# Changing a minibinder against an Acanthamoeba phosphatase domain

Target sequence: MEVKKKNWRDVGEALQQLVPDRAIIRPGSILRCGLIDFCTWEELGKPQTIINLRMGEDDTRQFEKRASGGLDSAVHPQQDRQYDTNTAEVREWLADAMKLFEKKDAANIKFPVLIHCHAGKDRTGIVVATLLKILGVEEDVIEREFLLCEGVDIADLRRTLKGFNDKRTMELYFRKKVNVNRIKANFA

Starting binder: DYEILDVFDLEVRKPDGREVTIFIRIAREAGSEKLVVAVANMDNDEVTHFETPPENLAADIEAAIARQ

Backbone model:
Amino acid sequence: MEVKKKNWRDVGEALQQLVPDRAIIRPGSILRCGLIDFCTWEELGKPQTIINLRMGEDDTRQFEKRASGGLDSAVHPQQDRQYDTNTAEVREWLADAMKLFEKKDAANIKFPVLIHCHAGKDRTGIVVATLLKILGVEEDVIEREFLLCEGVDIADLRRTLKGFNDKRTMELYFRKKVNVNRIKANFA
Amino acid sequence: DYEILDVFDLEVRKPDGREVTIFIRIAREAGSEKLVVAVANMDNDEVTHFETPPENLAADIEAAIARQ
């Protein structure tokens, strides 16, 4: 297991390889990985915004002078094992993550945005999948992007997506917390 | 500037029989006499950070490993 740059990828580049006929997320926009404390800022792709999904803190000294968009958190609830969007804590977590992309103007999102957890697999993958769902990406493409990491459990992603396909969950609970149209506009 | 001086991993057998892979990064911030150490393992969601003077590095790393 490579410690320095664990499961790192550019989501836009990955999507170009998976679906070359579609423009979904520009390369250089959304980066993802595991632990960041063992890499240089340059090795991580020069992220301007960093989103930590772990309970534990990153070493802010390493990045604070370089990441002009800031060091943000959307801490995954420790008790969750299922990523099931039928539960309030999972919806609240994903809403917190998506609110980071609700800037009034896309220019105020400081790209690249690096999303990370410990391994860069499950928590990171579910947050990226939620963004892709908001952007209107087909579920088979979302699943293929998720599965680029070895050792993920596809059942976790499918529980997430199932809740977002439920109109009550999407319309009555998630959209009350997140301005989905603003997020879509910021990635247009 | 923040300079990464070394990154490595260790396999450690704990008294209870667990084997733990522990990741260590040693860095230095320009203008500081102290080293900045990060310690992580595969068994938890935390990365421990601490500063140590160079003469204490080995002892402080050993203590951090023992806490994992």

The target is a tyrosine specific protein phosphatases domain-containing protein from Acanthamoeba castellanii. The site is mostly loops, including target Val3, Lys4, Lys6, Leu35, Asp37 to Thr40, Asp59 and His118, with Arg61, Gln62 and Arg123 on helices. The 68-residue binder meets it mainly with four strands.

All structures and binding effects here, however plausible, are computed predictions rather than measurements. Each variant is compared with the parent sequence, the best design so far, and is carried forward only where stated. Residues belong to the binder unless marked as the target's.

## K14R+M42D+N44I

Is K14R+M42D+N44I harmful or helpful?

Prediction: Helpful, apparently, and it becomes the parent sequence. Loop residue Met42 rests against target Lys6, whereas Asp42 forms a salt bridge with it, a plausible source of the gain. Ile44 keeps the backbone hydrogen bond from Asn44 to target His118, and position 14 has no steady contact either way. No change is tested alone.

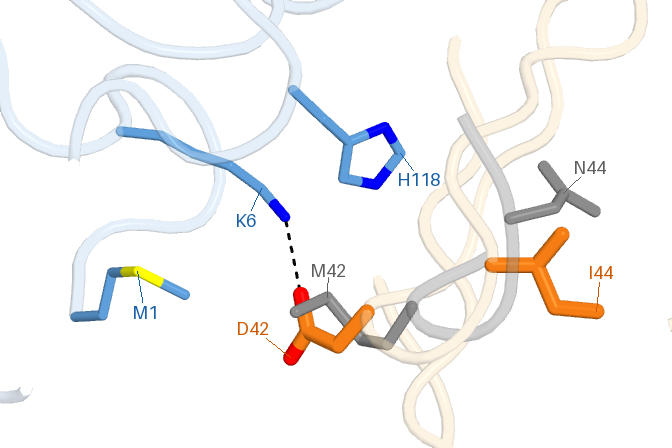
M42D and N44I near target Lys6 and His118, with old side chains gray, new ones orange and target residues blue. Dashes in these pictures mark polar contacts in a single prediction; the discussion ignores those that don't recur across predictions.

## Y2R+I4Q+E46H

Does Y2R+I4Q+E46H give the target a stronger partner?

Prediction: No, a weaker one. On the first strand, Arg2 trades tyrosine's hydrogen bond to target Asp59 for a salt bridge, but brings positive charge near target Arg61. Polar Gln4 gives up isoleucine's packing on target Cys39 and Thr40, while position 46 stays peripheral. The Asp42 salt bridge also disappears.

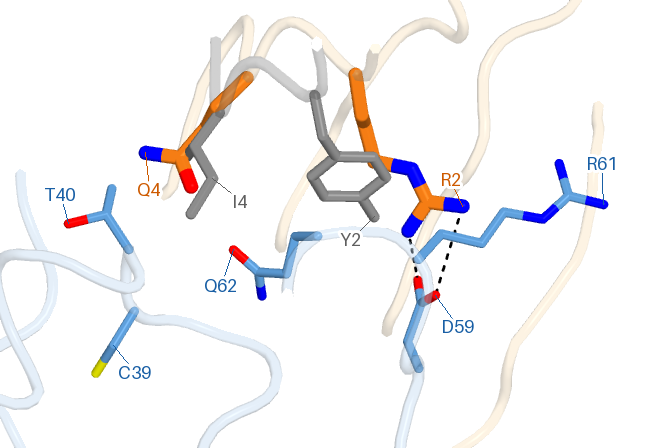
Y2R and I4Q with target Cys39, Thr40, Asp59 and Arg61.

## F8Q+E29L+A38P

True or false: F8Q+E29L+A38P would outperform the parent sequence.

Prediction: False, it would fall far short, with no reliable binding pose. In the parent, Ala38 lies against target Phe38, while Phe8 and Glu29 make little or no contact. Proline lacks a backbone NH and may disrupt the third strand.

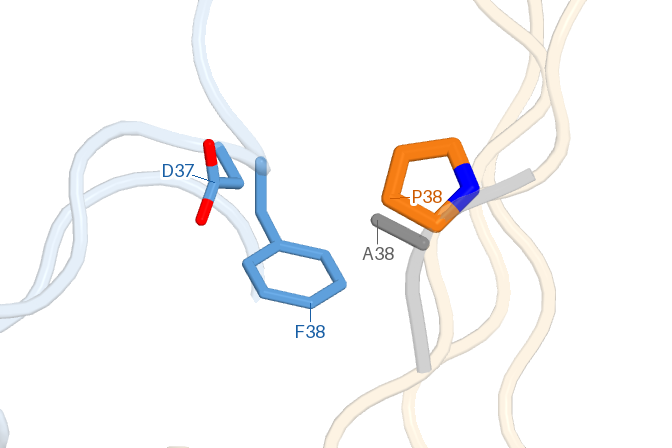
A38P laid onto the parent's pose, beside target Asp37 and Phe38.

## R25E+V36L+D42F

Does R25E+V36L+D42F weaken or strengthen the binder's grip?

Prediction: It weakens it greatly, leaving the binder's placement uncertain. Arg25, on the second strand, pairs with target Asp59 and hydrogen-bonds to the backbone of target Asp37, so glutamate would probably be repelled. Phe42 cannot form a salt bridge, and Leu36 adds bulk beside target Arg61.

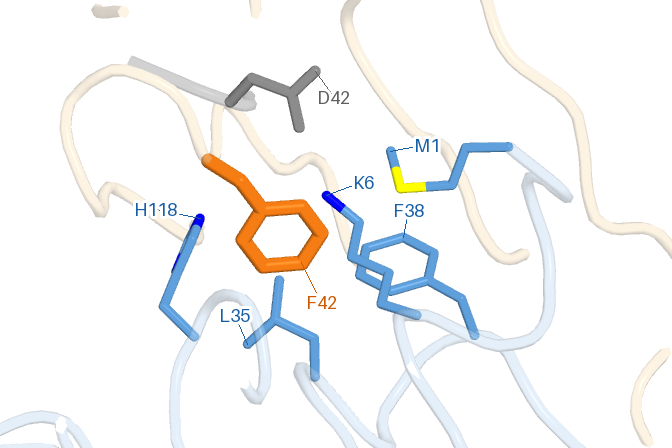
D42F laid onto the parent's pose, near target Lys6, Leu35 and His118.

## D6A+F23R+K34L

Where does D6A+F23R+K34L land relative to the parent sequence?

Prediction: Far above it, so it becomes the new parent. On the second strand, Arg23 keeps phenylalanine's packing on target Val3, Lys6 and Phe38 and adds a hydrogen bond to the backbone of target Val3. Its long stem and polar tip seem to suit this spot despite the like charge of target Lys6.

Elsewhere, Arg25 gains a salt bridge with target Asp37, Ala38 shifts toward that aspartate, and Asp42 hydrogen-bonds to target His118, while Tyr2 and Asn41 lose hydrogen bonds. Positions 6 and 34 have no steady contact but may contribute indirectly.

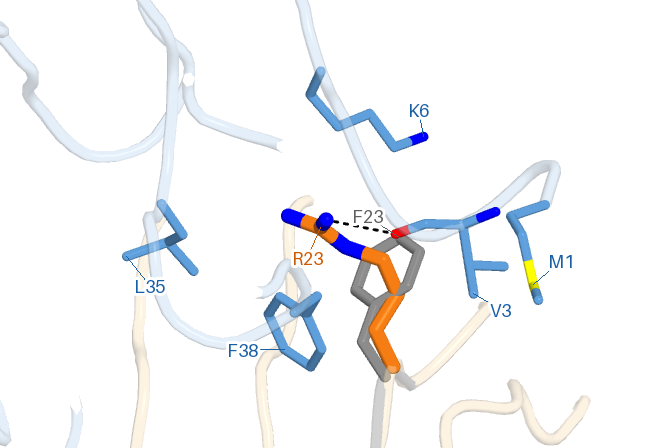
F23R among target Val3, Lys6 and Phe38.

## Y2S+E29F+D45N

Is Y2S+E29F+D45N harmful or helpful?

Prediction: Very harmful, apparently. Neutral Asn45, on the fourth strand, still touches target His118 but loses aspartate's salt bridge to target Arg123. Small Ser2 gives up most of tyrosine's contact with target Arg61 and Gln62, while Phe29 keeps packing on that arginine. Arg25 also loses its salt bridge with target Asp37.

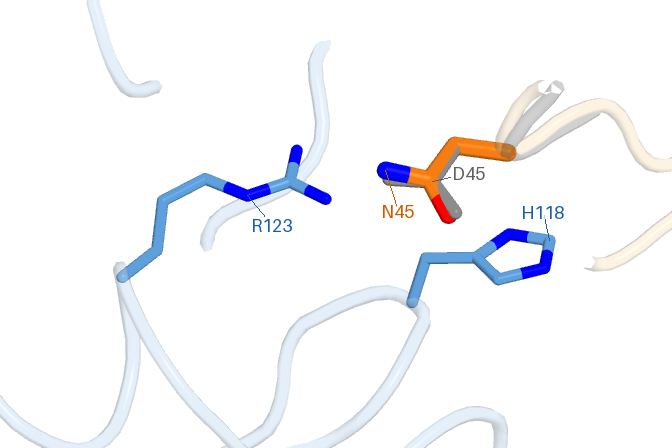
D45N beside target His118 and Arg123.

## A6E+R14K+D42M

Does A6E+R14K+D42M offer the target a stronger partner?

Prediction: No, a weaker one. Met42 leans on target Leu35 in place of aspartate's hydrogen bond to target His118, and Val7 and Arg23 lose some packing. Positions 6 and 14 still lack steady contacts. Together with the first variant, this suggests a preference for Asp42, without isolating it.

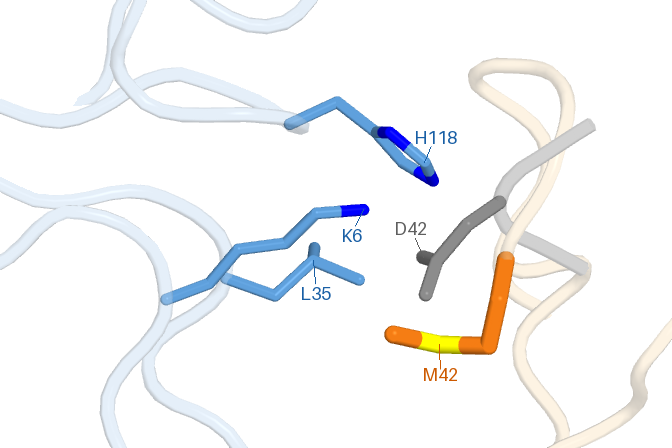
D42M near target Lys6, Leu35 and His118.

## A40F+D42L+D45L

True or false: A40F+D42L+D45L would outperform the parent sequence.

Prediction: False, it would do far worse, and no dependable pose emerges. The leucines remove the carboxylates that engage target His118 and Arg123. On the third strand, Ala40 already touches target Phe38, so a ring may not fit there.

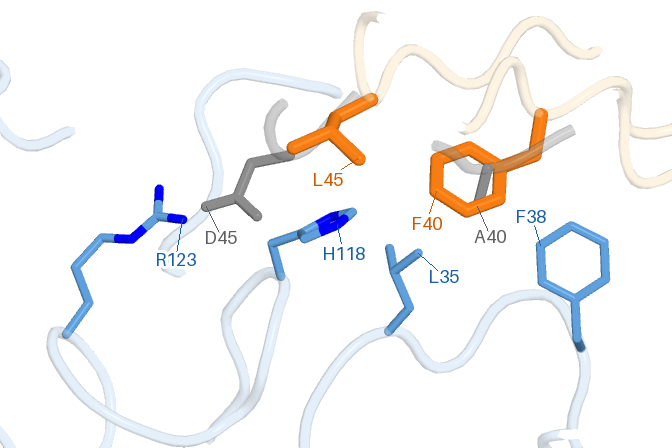
A40F and D45L with target Phe38, His118 and Arg123.

## I4L+D42E+H49E

Does I4L+D42E+H49E loosen or tighten the grip?

Prediction: It loosens it sharply, with no convincing complex. His49, on the fourth strand, hydrogen-bonds to target Asp37 and touches target Asp59, so glutamate would probably face repulsion. Leu4 and Glu42 preserve chemistry but alter shape or reach.

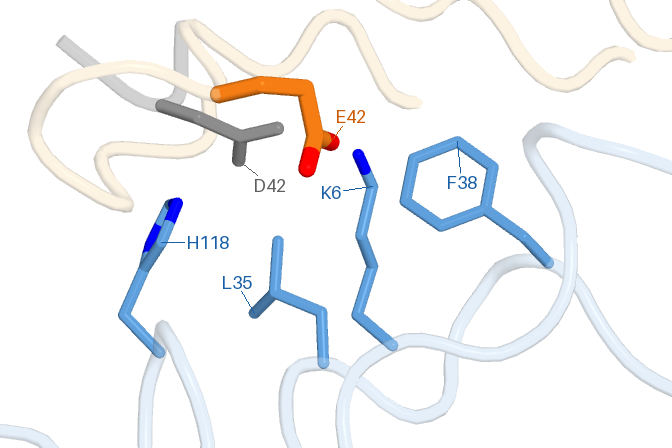
D42E laid onto the parent's pose, near target Lys6 and His118.

## R25K+A38R+E46D

Where does R25K+A38R+E46D land against the parent sequence?

Prediction: Far below it. Lys25 keeps the salt bridge to target Asp59 but not the one to target Asp37. Arg38 pairs with that aspartate instead, yet approaches the positive target Arg54 and Arg61. Asp46 stays peripheral. Ile4 loses its packing and Arg23 its bond to target Val3, suggesting that the bulky arginine shifts the binder.

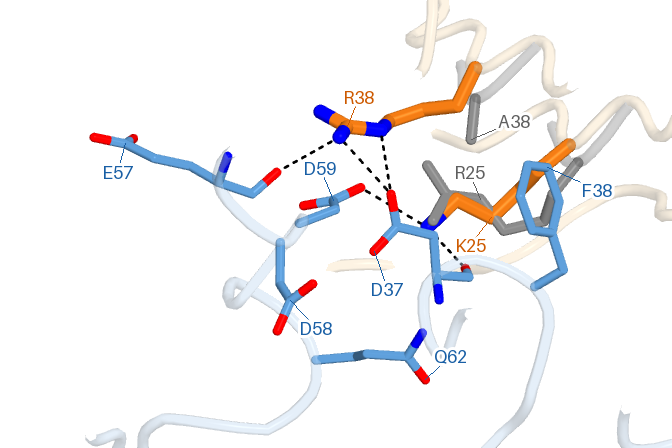
R25K and A38R with target Asp37, Phe38, Glu57 and Asp59.

## A40T+D42E+D45L

Is A40T+D42E+D45L harmful or helpful?

Prediction: Very harmful, apparently, and the binding mode is unresolved. Leu45 cannot pair with target Arg123. Branched Thr40 may crowd target Phe38, and the longer Glu42 may miss aspartate's hydrogen bond to target His118.

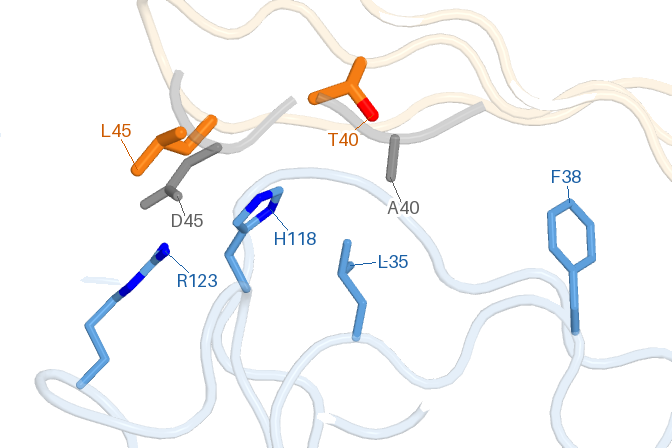
D45L and A40T with target Phe38, His118 and Arg123.

## V7I+A40D+E46W

Would V7I+A40D+E46W make a stronger partner for the target?

Prediction: No, a much weaker one, without a trustworthy pose. Asp40 would press a charge against the nonpolar ring of target Phe38, which is probably costly. Ile7 enlarges a valine that touches the same ring, and Trp46 adds bulk where glutamate only grazes target His118.

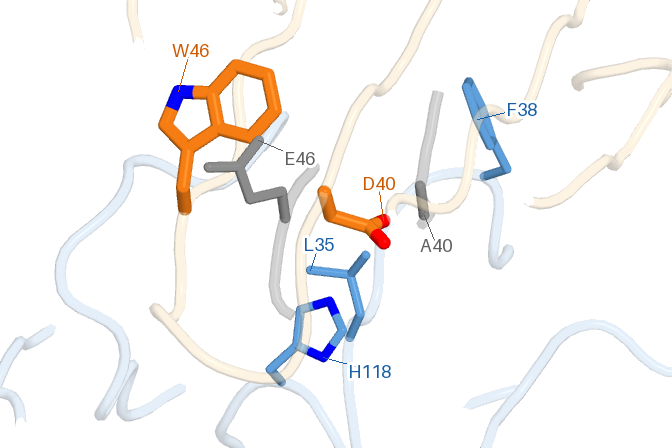
A40D and E46W near target Leu35, Phe38 and His118.

## I4V+E29A+D42E

True or false: I4V+E29A+D42E would outperform the parent sequence.

Prediction: False, it would trail badly. The shorter Val4 no longer reaches target Cys39 and Thr40, and Ala29 loses target Arg61. Glu42 only brushes target His118, and Arg23 lets go of target Val3. Even conservative changes appear costly when side-chain length sets the contact.

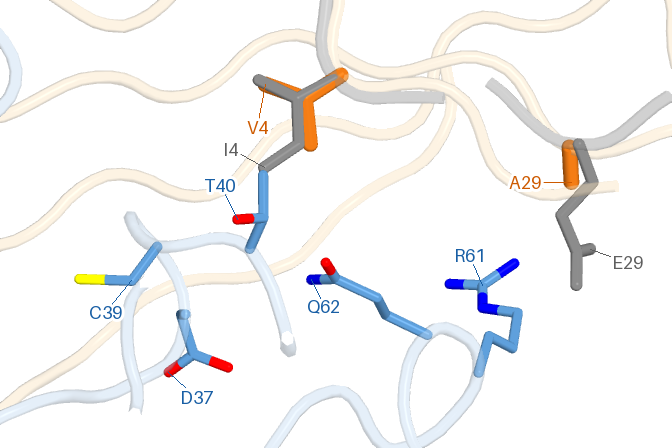
I4V and E29A with target Cys39, Thr40 and Arg61.

## R25K+E46Q+H49S

Does R25K+E46Q+H49S weaken or strengthen the grip?

Prediction: It weakens it considerably. Lys25 again forms a salt bridge with target Asp59 alone, where arginine's broad tip also engages target Asp37. Short Ser49 loses histidine's contacts with both aspartates, and Gln46 stays marginal. The thinner hold on this acidic pair probably explains the drop.

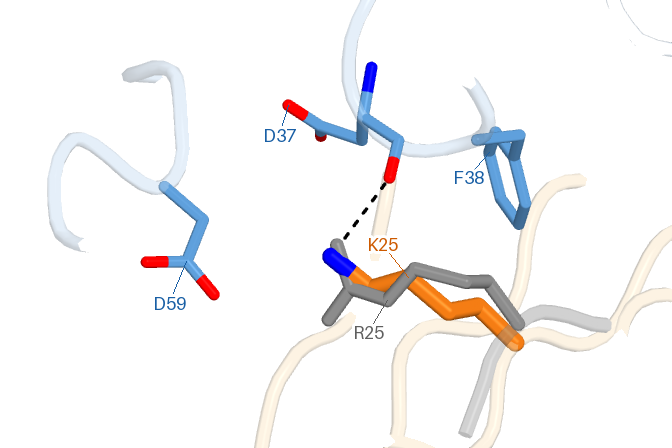
R25K beside target Asp37, Phe38 and Asp59.

## E29Q+A38K+E46H

Where does E29Q+A38K+E46H land relative to the parent sequence?

Prediction: Far below it. Unlike alanine, Lys38 forms salt bridges with target Asp37 and Asp59. However, Ile4 and Val7 lose packing, Gln29 only skims target Arg61, and His46 adds little. As with Arg38, a long side chain here may gain charge pairs at the expense of the first strand's fit.

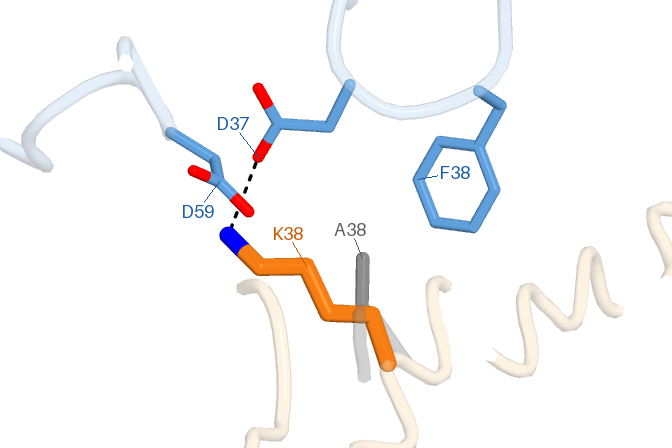
A38K with target Asp37, Phe38 and Asp59.

## R23I+V36L+D45N

Is R23I+V36L+D45N harmful or helpful?

Prediction: Very harmful, apparently. Ile23 still touches target Phe38 but loses target Lys6 and Val3, including the backbone hydrogen bond. Asn45 again forfeits the salt bridge to target Arg123, and Arg25 the one to target Asp37. Leu36 keeps valine's contact with target Arg61, making it the less likely cause.

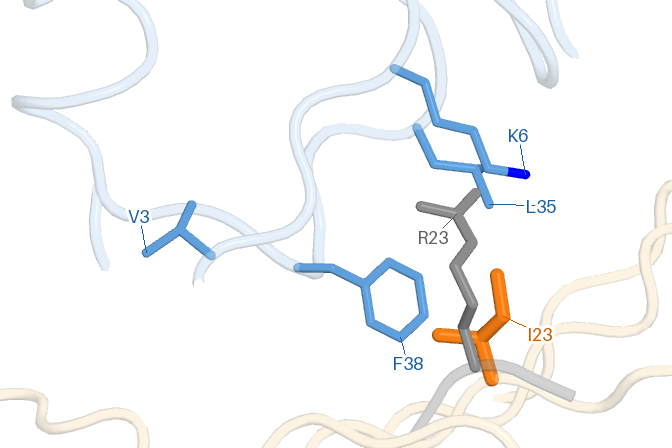
R23I near target Val3, Lys6 and Phe38.

## R25L+N41E+E51R

Does R25L+N41E+E51R give the target a stronger partner?

Prediction: No, a far weaker one, with no settled pose. Leu25 cannot pair with target Asp37 or Asp59. On the fourth strand, Arg51 replaces glutamate's attraction to target Arg61 with likely repulsion. Glu41 adds charge where asparagine has only slight contact with target His118.

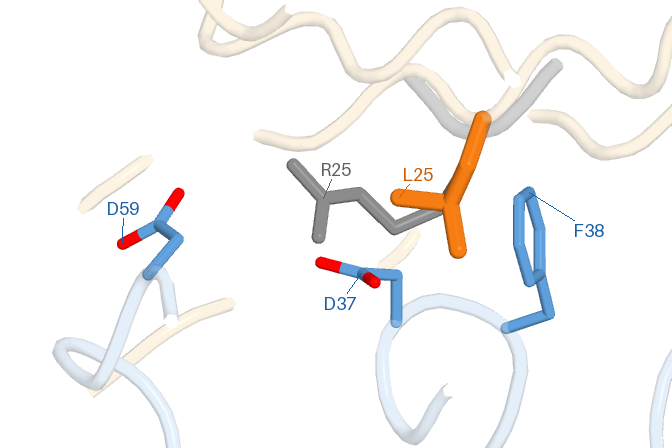
R25L laid onto the parent's pose, beside target Asp37, Phe38 and Asp59.

## I4V+R23V+V36A

True or false: I4V+R23V+V36A would outperform the parent sequence.

Prediction: False, it would do much worse, and its placement is unclear. All three side chains shrink, probably reducing packing from position 4 to target Cys39 and Thr40, and from position 36 to target Arg61. Val23 also lacks arginine's hydrogen-bonding tip.

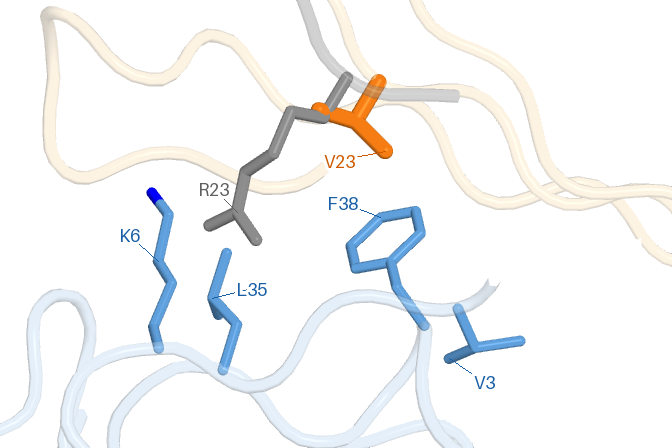
R23V near target Val3, Lys6 and Phe38.

## The resulting design

The best design carries K14R+M42D+N44I and D6A+F23R+K34L. It is predicted to bind far better than the start, with a confidently modelled interface.

Final sequence: DYEILAVFDLEVRRPDGREVTIRIRIAREAGSELLVVAVANDDIDEVTHFETPPENLAADIEAAIARQ

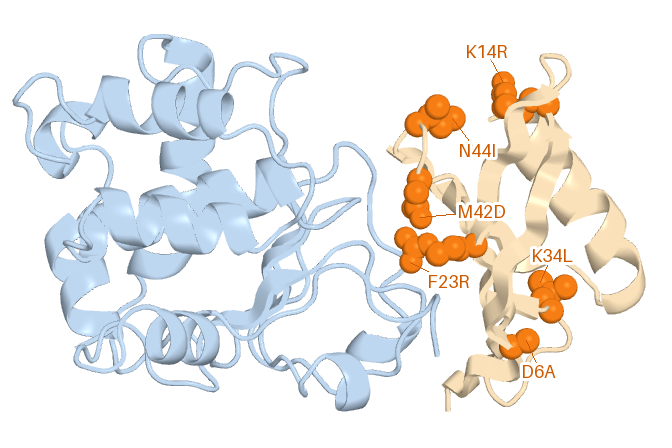
The whole final complex, with the target pale blue, the binder pale orange and side chains that differ from the start as orange spheres.

## What this target wants

The predictions favor matching charges region by region, although every variant combines changes, so individual preferences are inferences. Target Asp37 and Asp59 suit Arg25 and His49. Acidic side chains fit on either side: Asp42 by target His118, Asp45 at target Arg123 and Glu51 at target Arg61. Position 23 favors arginine, which can both pack on target Phe38 and reach the backbone of target Val3.

Shape appears to matter as well. The models favor small alanines at 38 and 40, Val7 against target Phe38, Ile4 against target Cys39 and Thr40, and Val47 on target Leu35. Tyr2, Glu29 and Val36 cover target Arg61.

They disfavor acids at 25 or 49, neutral residues at 45, anything larger at 38 or 40, and shorter side chains at 4 or 23. Even lysine for Arg25 or glutamate for Asp42 accompanies weaker predicted binding, and a new salt bridge is no assurance of a gain when packing is lost elsewhere.